Designing a nanobody against ribosomal protein eS17

The target is small ribosomal subunit protein eS17 from Halobacteria: MPVQPDYVKKVGGILLERYPEAFTDDFDRNKESVTVLTNVDSKSVRNRIAGYITRRGGEPPRTVEREPSSTAE

The starting nanobody is: QVQLQESGGGLVQPGGSLTLSCAASGYGAHTRNMGWFRQAPGKENEGVAAISSNGAYTTYADSVKGRFTISRDNAKDTVYLRMNSLKPEDTAIYYCASILLLLLSEDLVEYWGQGTQVTVSS

The site combines helical target residues, including V11, I14, R18, A22, V36 and L37, with loop residues Y19 and T38 to V40. The binder's CDR1 lies against V36 to N39, CDR2 reaches R18, Y19, A22, V36 and L37, and CDR3 runs from N39 toward V11 and I14.

All structures and outcomes here are computed, not measured. Numbering is sequential along each chain, rather than by an antibody scheme. Replacements are always in the binder, and each variant is compared with the template, the best design so far.

1. Q: H30 has no steady target contact, while Y57 packs against the target's Y19, A22, V36 and L37. What follows from H to S at position 30 and Y to W at 57?

A: The variant comes out ahead in the prediction and becomes the template. S30 makes no steady contact, and W57 trades V36 for E21. The broader ring may cover this patch better, though neither replacement is tested alone.

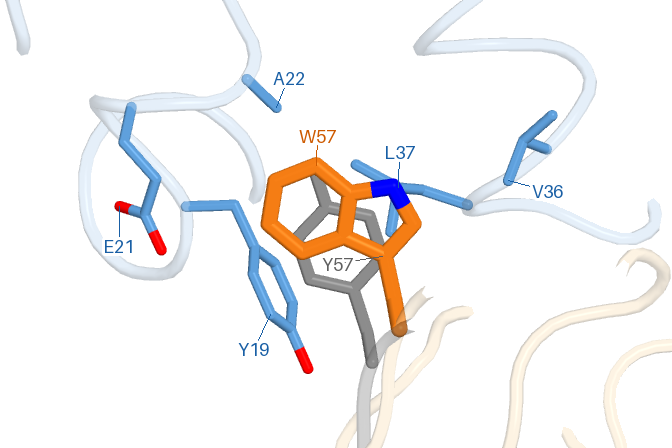
Y to W at 57 beside target Y19, E21, A22 and L37, with the old side chain gray, the new orange and target residues blue. Dashes in these pictures mark polar contacts in a single prediction; only those that persist from model to model count as bonds in the text.

2. Q: S98 grazes the target's N39, and L102 packs against and hydrogen-bonds to Y19 and L37. What about S to F at 98 and L to Y at 102?

A: It scores far below the template, with no reliable binding pose. Either ring could crowd CDR3.

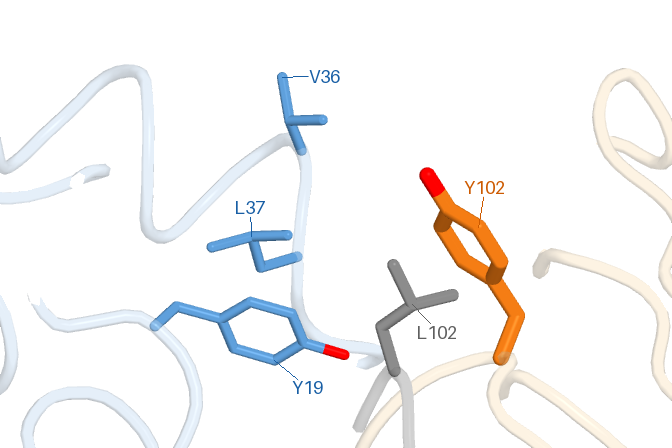
L to Y at 102, with target Y19, V36 and L37.

3. Q: S53 lightly touches the target's T35 and V36. How does S to E at 53 fare?

A: The predicted effect is negative. E53 packs against V36, where its charge probably finds no partner.

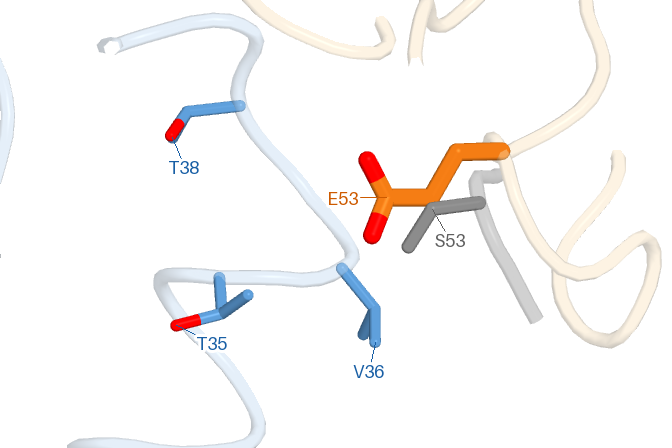
S to E at 53, with target T35, V36 and T38.

4. Q: T59 hydrogen-bonds to the target's R18, and L103 packs against I14 and R18. What of T to G at 59 and L to I at 103?

A: The pair is expected to reduce affinity. Both new residues only brush their partners, so losing the hydrogen bond, the packing or both may explain it.

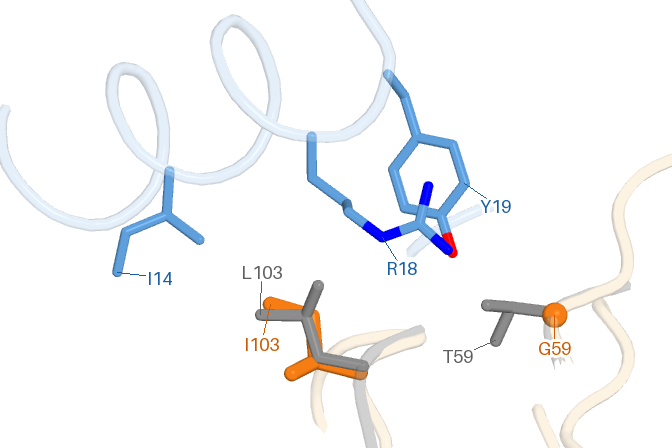
T to G at 59 and L to I at 103, with target I14, R18 and Y19.

5. Q: S52 rests against the target's V36. What does S to D at 52 do?

A: It comes out far behind in the prediction. D52 still meets V36, but the binder's N54 no longer does. This spot may tolerate little extra bulk or charge.

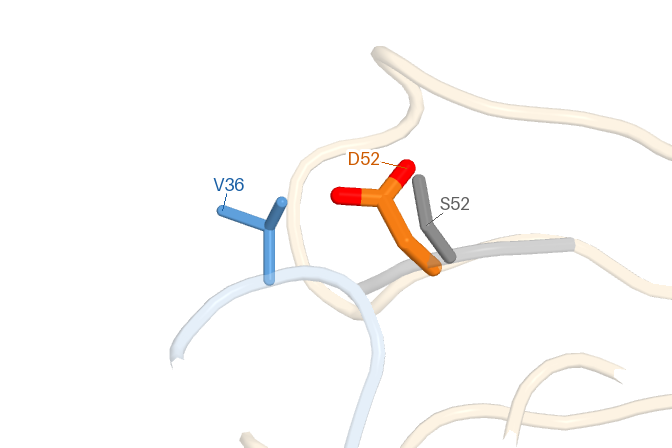
S to D at 52, with target V36.

6. Q: T31 grazes the target's N39, R32 packs against and hydrogen-bonds to N39 and salt-bridges D41, and D107 has no steady contact. What about T to N at 31, R to L at 32 and D to S at 107?

A: Together they are expected to enhance affinity, and all enter the template. L32 keeps only the N39 packing, while N31 and S107 add no contacts. Elsewhere, the binder's N33 gains packing on T38, and S53 a backbone hydrogen bond with V36. A closer fit here may outweigh the lost salt bridge.

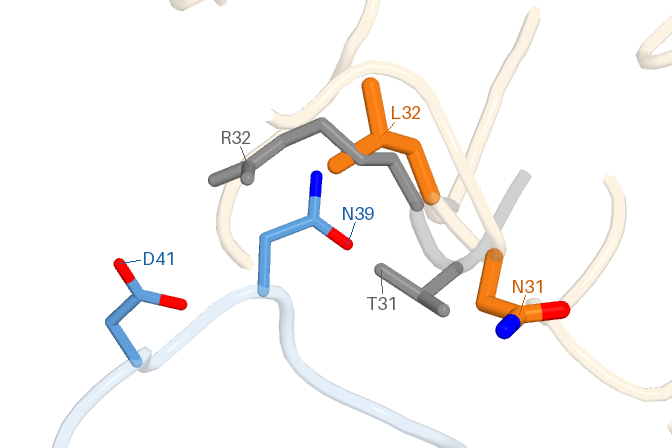
R to L at 32 and T to N at 31, with target N39 and D41.

7. Q: I99 hydrogen-bonds to the target's N39 through its backbone. What happens with I to L at 99?

A: The prediction is essentially unchanged, and the template keeps I99. L99 makes the same bond, which needs no particular side chain.

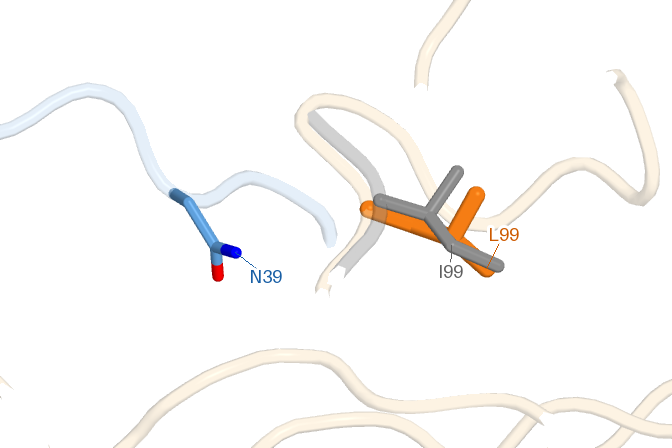
I to L at 99, with target N39.

8. Q: W57 covers the target's Y19, E21, A22 and L37, L100 packs against N39 and V40 and shares a backbone bond with N39, and L103 meets R18. What of W to Y at 57, L to R at 100 and L to T at 103?

A: The predicted effect is strongly negative, and no dependable pose emerges. Y57 supported a pose in the starting design, so suspicion falls more on replacing the two leucines with polar residues.

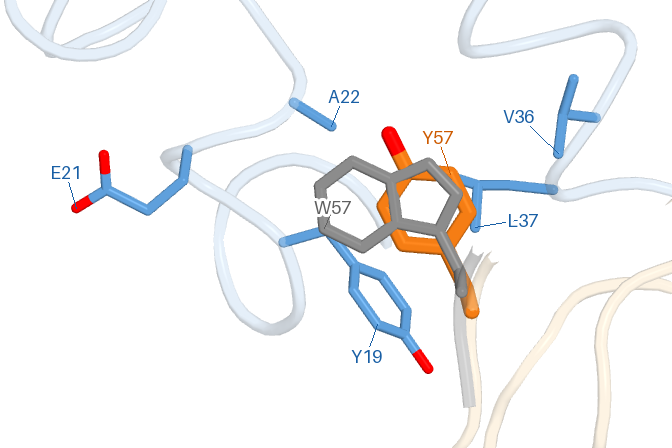
W to Y at 57, with target Y19, E21, A22 and L37.

9. Q: S52 grazes the target's V36, W57 covers the patch around A22, and T59 hydrogen-bonds to R18. How do S to M at 52, W to Y at 57 and T to M at 59 fare?

A: This variant scores far below the template, its placement uncertain. M52 may be too large, and M59 lacks the hydroxyl for bonding to R18, but their effects cannot be separated.

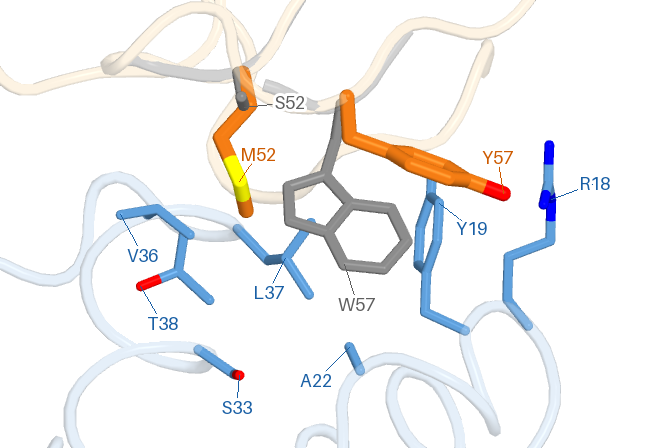
S to M at 52 and W to Y at 57, overlaid on the template's pose, with target Y19, A22, V36 and L37.

10. Q: S53 shares a backbone bond with the target's V36, and T59 bonds to R18. What follows from S to R at 53 and T to E at 59?

A: The variant comes out behind in the prediction. Yet R53 adds V36 packing and bonds to the T35 and T38 backbones, while E59 salt-bridges R18 and engages Y19. The binder's N33 loses its L37 packing, but the contacts do not clearly explain the result.

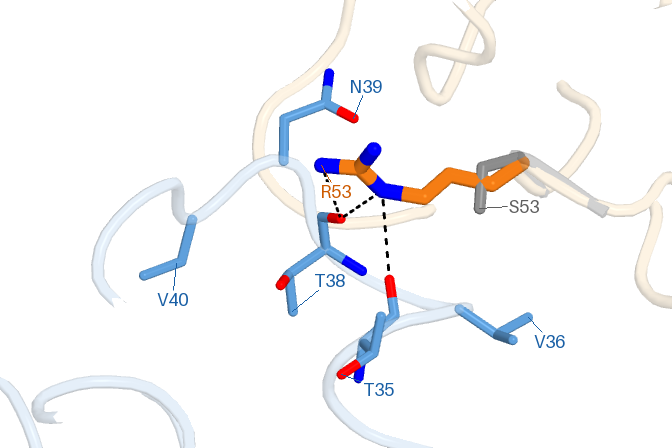
S to R at 53, with target T35, V36 and T38.

11. Q: S52 makes slight contact with the target's V36. What about S to R at 52?

A: It is expected to reduce affinity sharply, and no convincing pose forms. With both charges now faring poorly, limited room is a plausible shared cause.

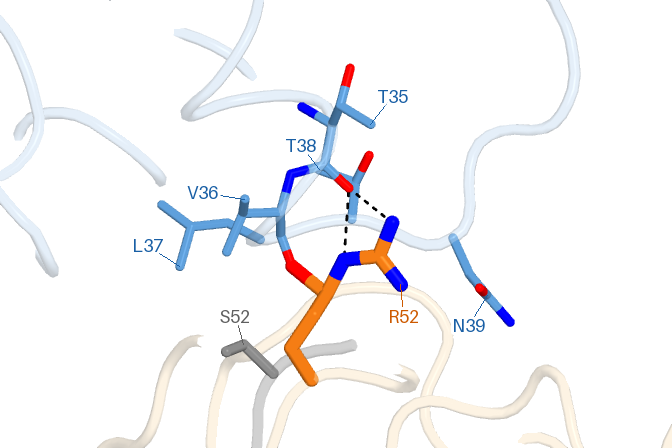
S to R at 52, with target T35 to N39.

12. Q: N33 packs along the target's L37, T38 and N39, bonding to L37's backbone and, through its own backbone, to N39. What does N to V at 33 do?

A: It scores above the template and takes its place. V33 keeps the packing and the N39 bond, although the L37 bond disappears and the binder's L101 leaves I14. A compact nonpolar side chain probably suits this spot because it is cheaper to bury than an amide.

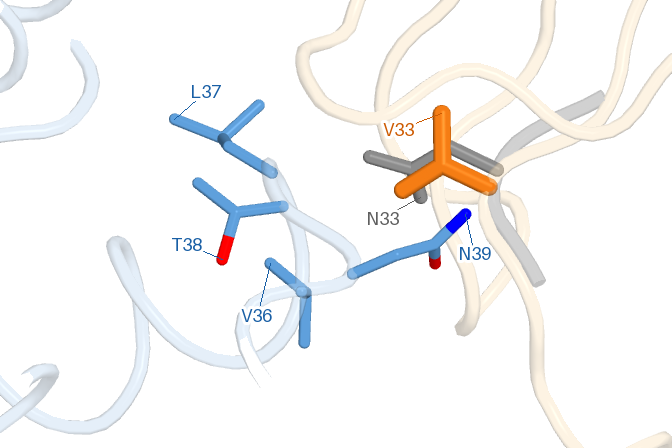
N to V at 33, with target L37, T38 and N39.

13. Q: T58 brushes the target's T71 to E73, I99 bonds to N39, and L103 packs against R18. What of T to I at 58, I to M at 99 and L to P at 103?

A: The prediction puts it far behind. I58 has no steady contact, M99 keeps its bond, and P103 meets I14, R18 and Y19. Despite gains at S53 and L101, the binder loses L100's packing on N39, L102's bond to Y19 and E110's bond to N39. Proline may distort CDR3.

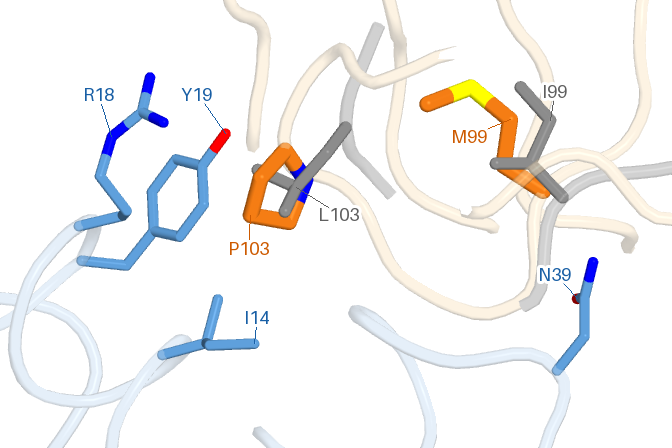
L to P at 103 and I to M at 99, with target I14, R18, Y19 and N39.

14. Q: W57 lies against the target's Y19, E21, A22 and L37. How does W to F at 57 fare?

A: It scores about level, so W57 stays. F57 packs against A22, V36 and L37, suggesting that either ring serves this largely nonpolar patch.

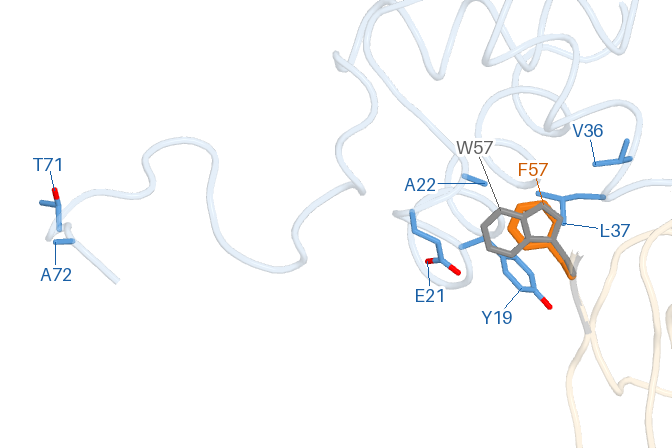
W to F at 57, with target Y19, E21, A22, V36 and L37.

15. Q: V33 lines the target's L37 to N39, T59 grazes Y19, and L101 packs against V11 and T38. What about V to T at 33, T to K at 59 and L to K at 101?

A: The predicted effect is heavily negative, with no trustworthy pose. K101 would put charge beside nonpolar V11, and K59 might repel R18, though neither is tested alone.

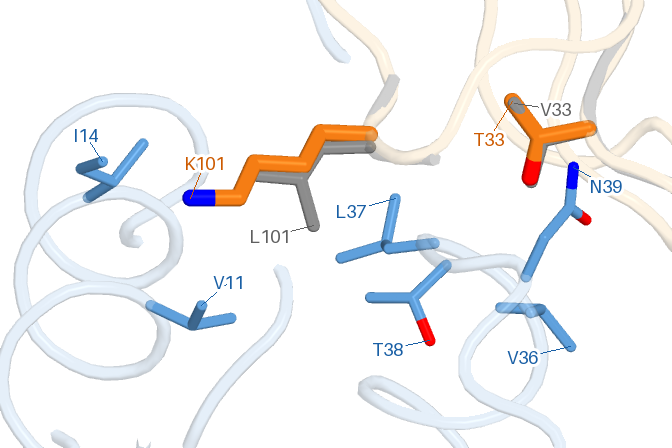
L to K at 101 and V to T at 33, overlaid on the template's pose, with target V11, L37, T38 and N39.

16. Q: V33 packs along the target's L37 to N39, L102 against Y19 and L37, and L103 against R18. What follows from V to Y at 33, L to F at 102 and L to H at 103?

A: It scores far below the template and finds no settled pose. The added rings may overfill the interface.

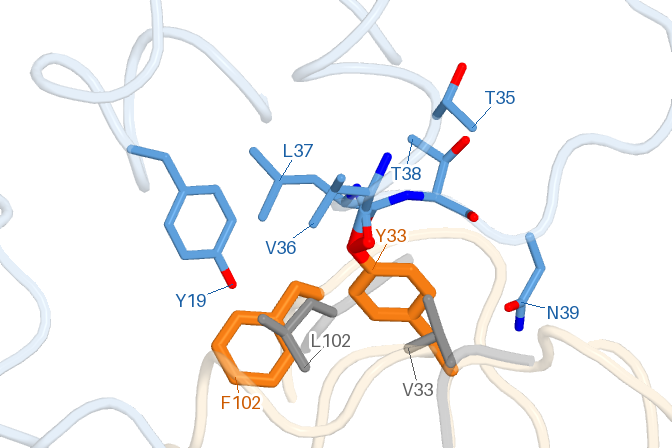
V to Y at 33 and L to F at 102, with target Y19, L37, T38 and N39.

17. Q: S52 skims the target's V36 and L37, and L102 sits against Y19 and L37. What of S to E at 52 and L to R at 102?

A: A large drop in affinity is predicted, with no reliable pose. Both replacements bring longer, charged side chains to a mostly nonpolar surface, a likely mismatch.

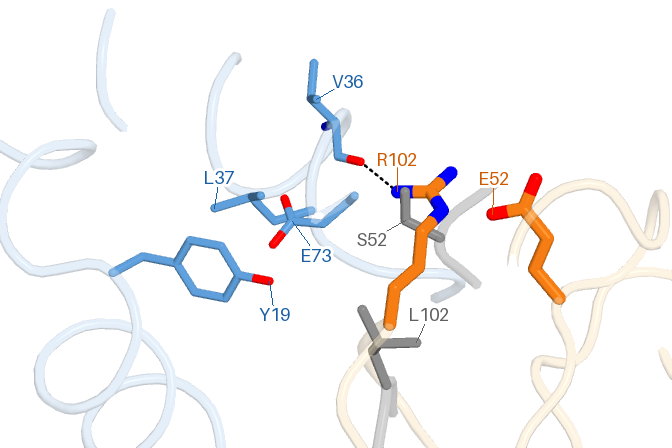
L to R at 102 and S to E at 52, with target Y19, V36 and L37.

The best design is variant 12, which carries S30, N31, L32, V33, W57 and S107 and scores far above the start, with a confidently predicted interface: QVQLQESGGGLVQPGGSLTLSCAASGYGASNLVMGWFRQAPGKENEGVAAISSNGAWTTYADSVKGRFTISRDNAKDTVYLRMNSLKPEDTAIYYCASILLLLLSESLVEYWGQGTQVTVSS

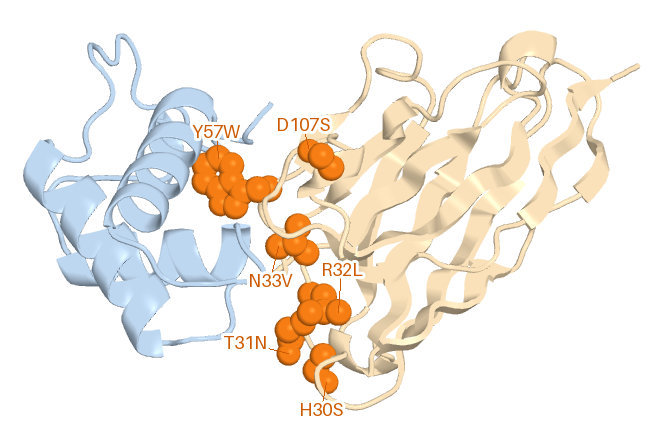
The final complex, with the target pale blue, the binder pale orange and side chains that differ from the start as orange spheres.

The predictions favor a binder that grips the target's V36 to N39 through backbone hydrogen bonds from binder positions 33, 53, 99, 100 and 102, with E110 also bonding to N39. Around these, they favor nonpolar packing: compact V at 33, W or F at 57 against the target's A22 and L37, and leucines at 100 to 103, although those leucines are only ever replaced alongside other residues.

Small S is preferred at binder positions 52 and 53, and every variant that replaces T59 falls behind, always with other changes present. The predictions argue against bulk or charge beside the target's V36, and against rings, charges or proline in the leucine run. Extra salt bridges and hydrogen bonds do not by themselves raise predicted affinity.